User: The target is the bacterial tRNA threonylcarbamoyladenosine biosynthesis protein TsaE: MAVVAQYDCFLADEAATLNLGQALAAHLAAPLVVWLEGDLGAGKTTLVRGLLRGLGHHGAVKSPTYALVESYRPPNNSMEINHFDLYRFTHPDEWVDAGLDELFHPEAVCLIEWPQQGGSHVPAADLRLALSHAEPGRQLTLSAHSAHAAACLHPLDLSIWQK

The starting nanobody is: QVQLQESGGGLVQAGGSLRLSCAASAAIFKNYPLGWYRQAPGKERAAAAAALSDDKTWAADSVKGRFTISRDNAKNTVYLQMNSLKPEDTAVYYCAAYLGGGGFNQYWGQGTQVTVSS

In silico complex, binder last:
Amino acid sequence: MAVVAQYDCFLADEAATLNLGQALAAHLAAPLVVWLEGDLGAGKTTLVRGLLRGLGHHGAVKSPTYALVESYRPPNNSMEINHFDLYRFTHPDEWVDAGLDELFHPEAVCLIEWPQQGGSHVPAADLRLALSHAEPGRQLTLSAHSAHAAACLHPLDLSIWQK
Amino acid sequence: QVQLQESGGGLVQAGGSLRLSCAASAAIFKNYPLGWYRQAPGKERAAAAAALSDDKTWAADSVKGRFTISRDNAKNTVYLQMNSLKPEDTAVYYCAAYLGGGGFNQYWGQGTQVTVSS
Repeated sequence: MAVVAQYDCFLADEAATLNLGQALAAHLAAPLVVWLEGDLGAGKTTLVRGLLRGLGHHGAVKSPTYALVESYRPPNNSMEINHFDLYRFTHPDEWVDAGLDELFHPEAVCLIEWPQQGGSHVPAADLRLALSHAEPGRQLTLSAHSAHAAACLHPLDLSIWQK
Repeated sequence: QVQLQESGGGLVQAGGSLRLSCAASAAIFKNYPLGWYRQAPGKERAAAAAALSDDKTWAADSVKGRFTISRDNAKNTVYLQMNSLKPEDTAVYYCAAYLGGGGFNQYWGQGTQVTVSS
């Protein structure tokens, strides 16, 4: 499916990344597959932390590099949030061996770091969040690949991050 | 067995209106977002409109202000009201249920032809 909608944002610092994640939280709706793209240290996990904070989660949020997935059911929301990190995959079939398909269901929003490591087993993105270096901060591109992902992003006011 | 069924297509003059219907099974309507896609001759299938709920809807820029998506929860039906139709709106219109697991993981209806004459 081609890109249905795309937005570009500039993130001056970690606080901007957290705040954008928090803004996204109000507009995401299950089921949704989100790919988080970018190099180590690009801010992917910081974006997830902001998102979970916006849904009322107050505990620690770290990338589940060894556990592969960490699941959250934040207060005040019926959505299940499944945060994946596939960085340590040595072969895509580890996806099947770990039974990760079971975490994709009508109440789930799945946030996937390093989706390329799972090859064709990883569900295609509804929403791609791509972080890259930009002087003096980070560029974020939000790309919707389905009509319902575009519907999630449509009411989001990104103007403060587009200056 | 029958999951999505479109109806309401046809031939209409430019400036006219049509309402498409997509009747969904109860399981599909309850659990999955529904949307409308269209495929014009020689083009790829493109998203036209989506409804996450009664209050959370979206329409593509090319049809914004002219097409309105709505839901009838009692009938498990989604509608696409198409006003001010133009010849470039000529396409096969598909209802689709997003099953999760990415943009290609959709259950598609069989499609209904809309033809807008000059």

Where is the site?

Model: It spans a helical stretch of the target from A147 to H154, strand residues V4, L32 and V33, and loops including A29 to P31, P106 and P123 to D126. Numbering is sequential along each chain, without an antibody scheme. All structures and binding effects here are model predictions, so experiments might show otherwise.

User: Round 1 is F104->P, in the binder's CDR3. What happens?

Model: It is predicted to be advantageous and becomes the incumbent, the design to beat. The starting nanobody has no reliable placement, and P104 makes no lasting target contact, so contacts don't explain the gain. Proline may help by restricting the loop's shape.

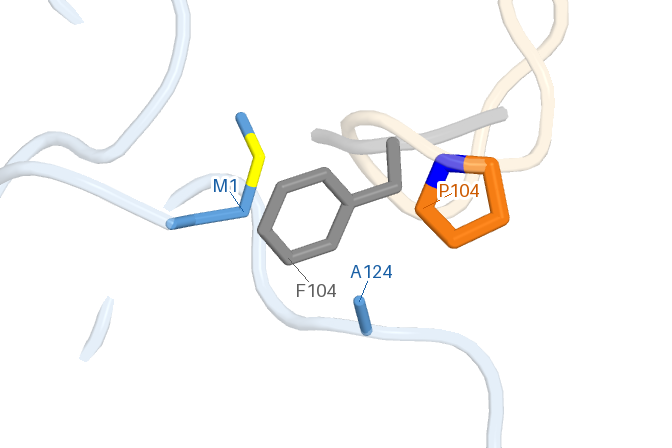
F104->P is shown near target M1 and A124, with the old side chain gray, the new one orange and target residues blue. Only one of the repeated predictions is pictured each time, with dashes for its possible hydrogen bonds; the text goes by what most predictions agree on, which may be fewer bonds.

User: What about Y98->F + L99->R, also in CDR3?

Model: Predicted binding is much stronger, and both edits are kept. Y98 lies against target P31, D126 and H148, hydrogen bonding to D126. F98 lacks the hydroxyl for that bond but keeps those neighbours and adds target S146. R99 grazes target P31, where L99 had no stable contact. Neither edit can be credited alone.

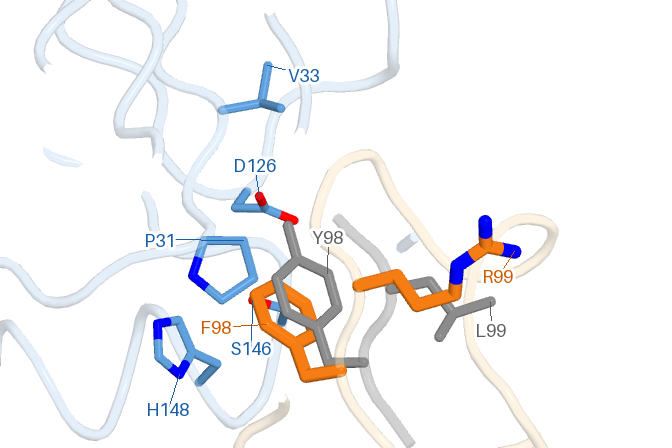
Y98->F + L99->R is shown with target P31, D126, S146 and H148.

User: And A50->V in CDR2?

Model: It is predicted to bind more weakly, so the incumbent stays. Either side chain touches target A147, but with valine, binder Y37 loses its packing and backbone hydrogen bond there, and binder A47 loses target V4. The extra bulk probably nudges the framework away.

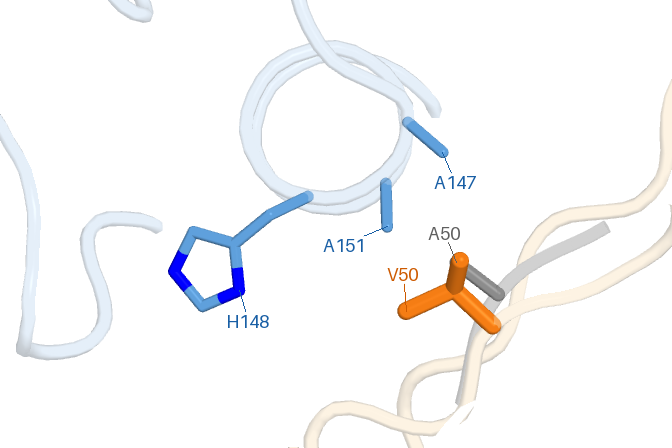
A50->V is shown with target A147, H148 and A151.

User: How does P33->R in CDR1 fare?

Model: It is predicted to be very damaging. P33 rests against target P31 and H148, whereas the arginine variant cannot be placed reliably. A long, charged side chain may suit these rings less well than compact proline.

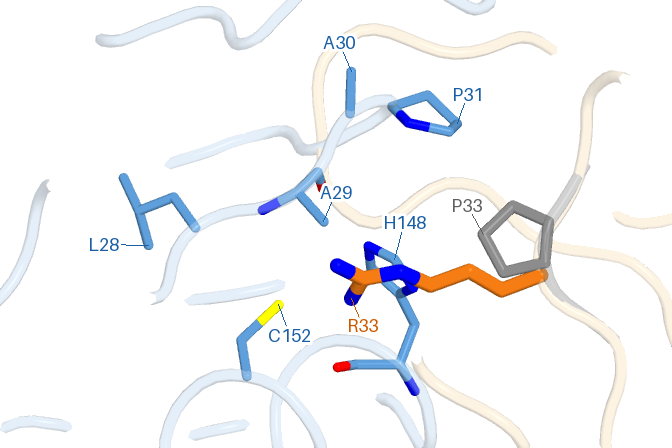
P33->R is overlaid on the earlier pose near target P31 and H148.

User: What does G103->V do in CDR3?

Model: This variant is predicted to bind far more tightly and becomes the incumbent. Glycine only brushes target M1, and valine only brushes target H145, which hardly explains the gain. Branched valine might limit the loop's flexibility.

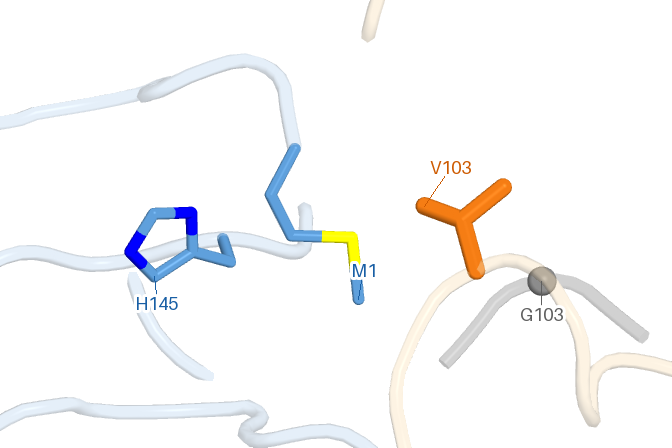
G103->V is shown with target M1 and H145.

User: And next to it, G101->E + G102->H?

Model: Predicted binding is much weaker than the incumbent's. Both glycines hydrogen bond through their backbones to target D126, and the variant has no dependable placement. Side chains may disturb that turn, and glutamate could repel the aspartate, but this round cannot separate the edits.

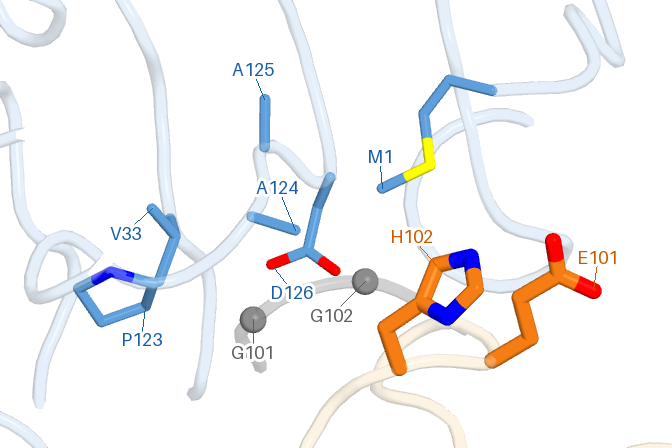
G101->E + G102->H is overlaid on the earlier pose near target P123 to D126.

User: What about P33->W in CDR1?

Model: It is predicted to be highly damaging. Proline's fit against target P31 and H148 gives way to an uncertain binding mode. Tryptophan is uncharged, so size or loss of proline's rigidity could explain both this and the arginine result.

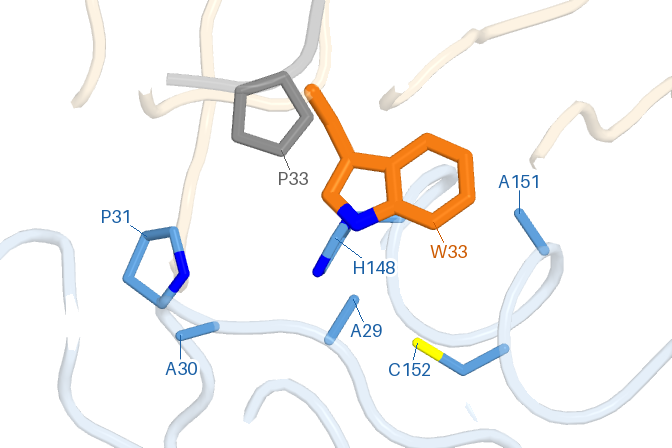
P33->W is overlaid on the earlier pose near target P31, H148 and C152.

User: How about L52->V in CDR2 with a CDR3 edit, as L52->V + F98->V?

Model: The pair is predicted to bind much more weakly. L52 reaches target H148, A151 and C152, but the shorter valine misses H148. Binder position 98 also leaves H148, for target S146. Binder Y37 and W108 pick up target M1, while G101 and G102 lose their bonds to target D126. Reduced packing around H148 may let the interface shift.

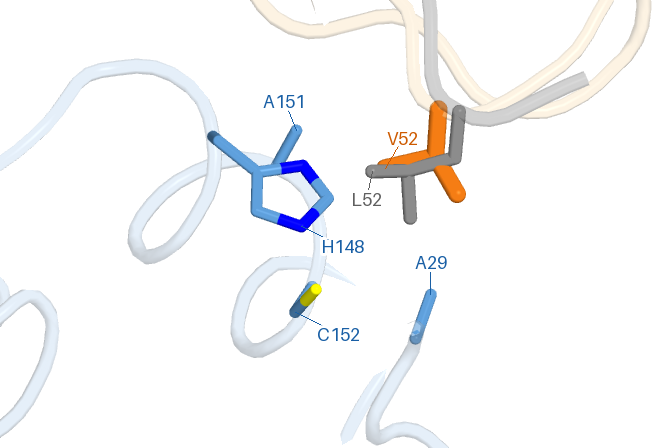
L52->V is shown with target H148, A151 and C152.

User: And F98->V alone?

Model: Predicted binding is far weaker. In the incumbent, F98 leans on target H148; with valine, no clear docking emerges. This edit is therefore enough for a large loss, probably because valine lacks the ring's reach. The separate effect of L52->V remains unknown.

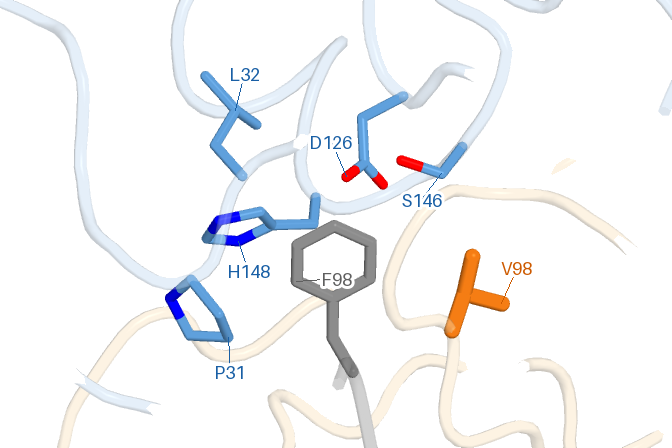
F98->V is shown with target P31, S146 and H148.

User: What happens with G101->I in CDR3?

Model: It is predicted to be severely damaging. Glycine's backbone bonds to target D126, while the isoleucine variant finds no settled position. The turn may need glycine's small size or unusual backbone angles.

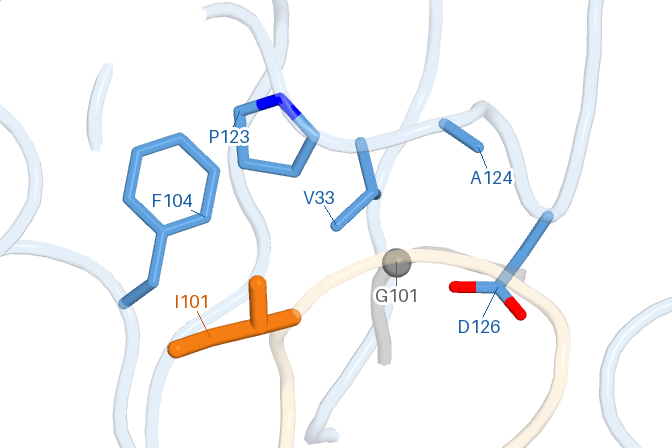
G101->I is shown with target V33, A124 and D126.

User: And its neighbour, G102->L?

Model: This is predicted to bind far more weakly. G102 also offers its backbone to target D126, and with leucine the placement becomes uncertain. A backbone contact can still depend on the side chain, which influences how closely a loop approaches.

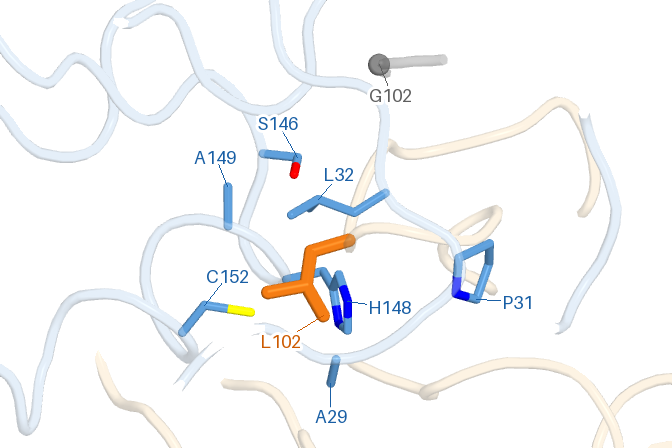
G102->L is overlaid on the earlier pose near target P31, S146 and H148.

User: What about W58->V + R99->I, in CDR2 and CDR3?

Model: Together they are predicted to be very damaging. W58 spreads over target V4, A147, A150, A151 and H154, while R99 just skims target P31. The variant has no trustworthy placement. Losing the broad ring seems the likelier cause, though the edits are not isolated.

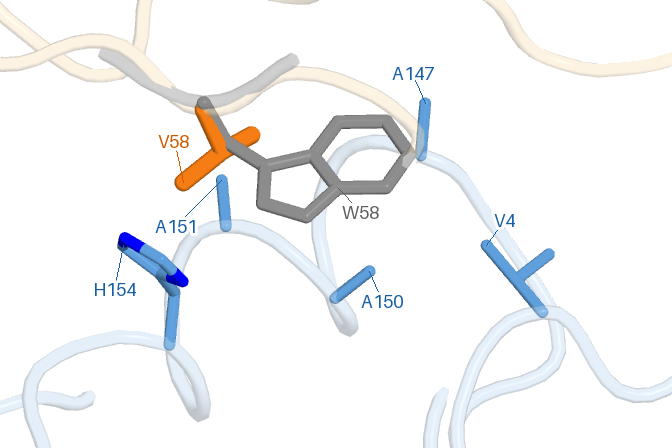
W58->V is overlaid on the earlier pose near target V4, A150 and H154.

User: How does W58->R do by itself?

Model: Predicted binding is much weaker. Tryptophan's cover over the target helix and V4 gives way to an unresolved docking. Arginine is large, but its flexible, charged chain is probably a poor substitute on this alanine-rich surface.

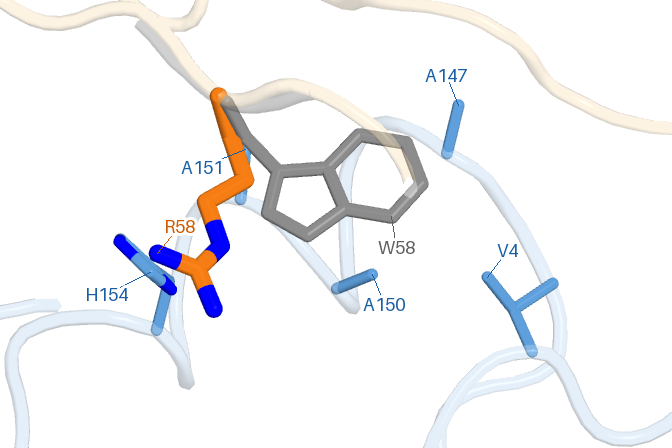
W58->R is overlaid on the earlier pose near target V4, A147 and A151.

User: And P33->K in CDR1?

Model: It is predicted to be strongly damaging. Proline nestles against target P31 and H148, and lysine leaves no convincing bound arrangement. Like arginine and tryptophan, it is larger and frees the backbone, either of which could be responsible.

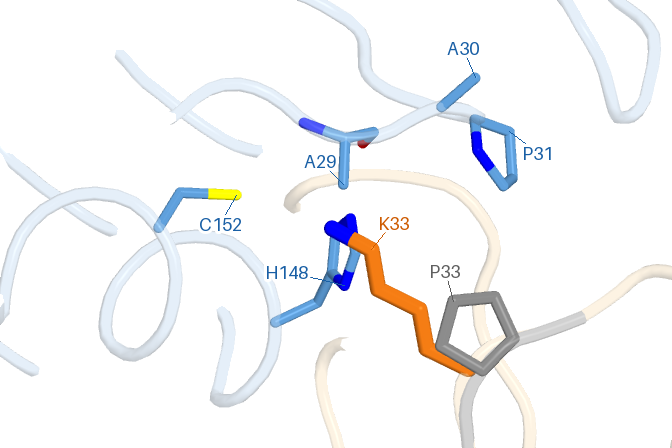
P33->K is overlaid on the earlier pose near target P31 and H148.

User: What does G102->M do in CDR3?

Model: The variant is predicted to bind much more weakly. Methionine touches target H105 instead of bonding to target D126, and binder G101 loses its D126 bond too. The loop appears to move, with the new contact failing to compensate.

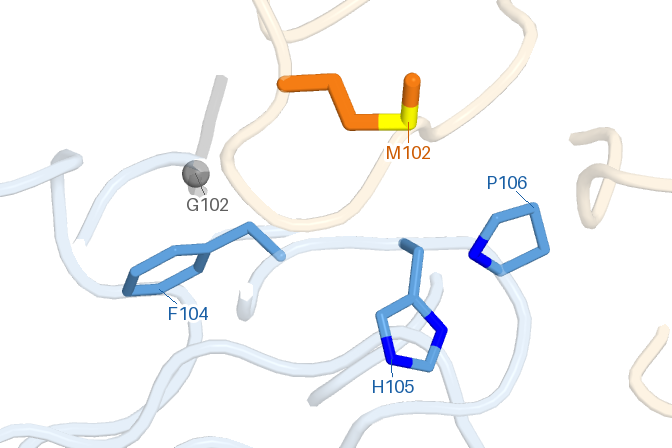
G102->M is shown near target F104, H105 and P106, with the old binder overlaid on the new pose.

User: And G102->I?

Model: Predicted binding is far weaker, and the incumbent stands. Where glycine bonds to target D126, isoleucine leaves the nanobody without a reliable position. Together with the other replacements, this suggests the turn accommodates bulky side chains poorly.

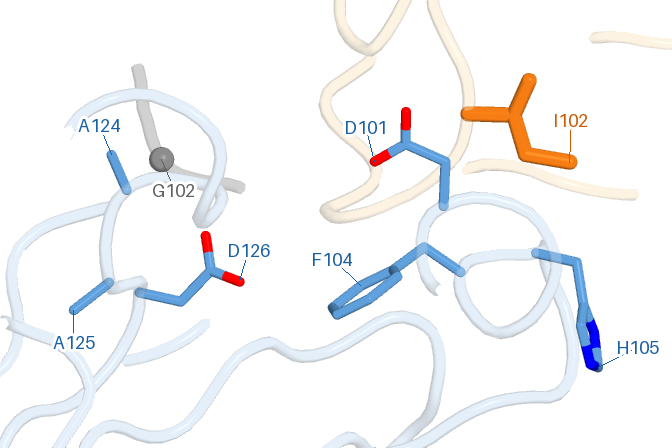
G102->I is overlaid on the earlier pose near target H105, A124 and D126.

User: Which design comes out best overall?

Model: The one carrying Y98->F + L99->R + G103->V + F104->P, which has a confidently modelled interface and is predicted to bind far more tightly than the start: QVQLQESGGGLVQAGGSLRLSCAASAAIFKNYPLGWYRQAPGKERAAAAAALSDDKTWAADSVKGRFTISRDNAKNTVYLQMNSLKPEDTAVYYCAAFRGGGVPNQYWGQGTQVTVSS

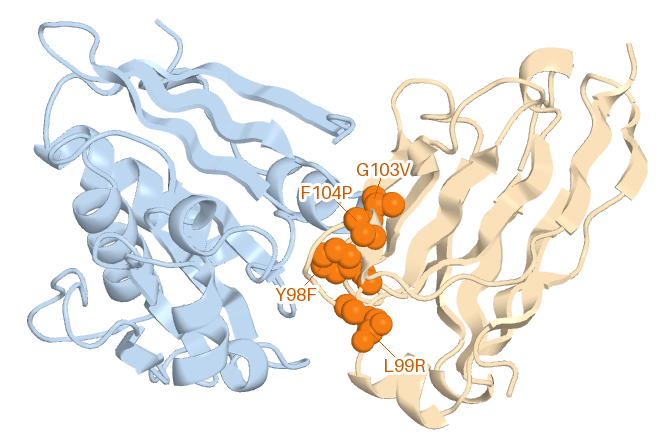
The final complex is shown with the target pale blue, the binder pale orange and side chains that differ from the start as orange spheres.

User: What does this target want from a binder?

Model: The predictions favor mostly nonpolar packing on the target helix, with broad W58 across its alanines, L52 against H148, A151 and C152, and aromatic F98 and compact P33 beside H148. Small A50 appears to let framework Y37 and A47 reach target A147 and V4. Binder N31 and Y32 extend the interface to target P106.

In CDR3, they favor glycines at 101 and 102, bonding through their backbones to target D126, followed by valine and proline, which may shape the loop. They argue against large side chains at binder positions 33, 101 and 102, extra bulk at 50, and giving up the aromatic rings at 58 and 98.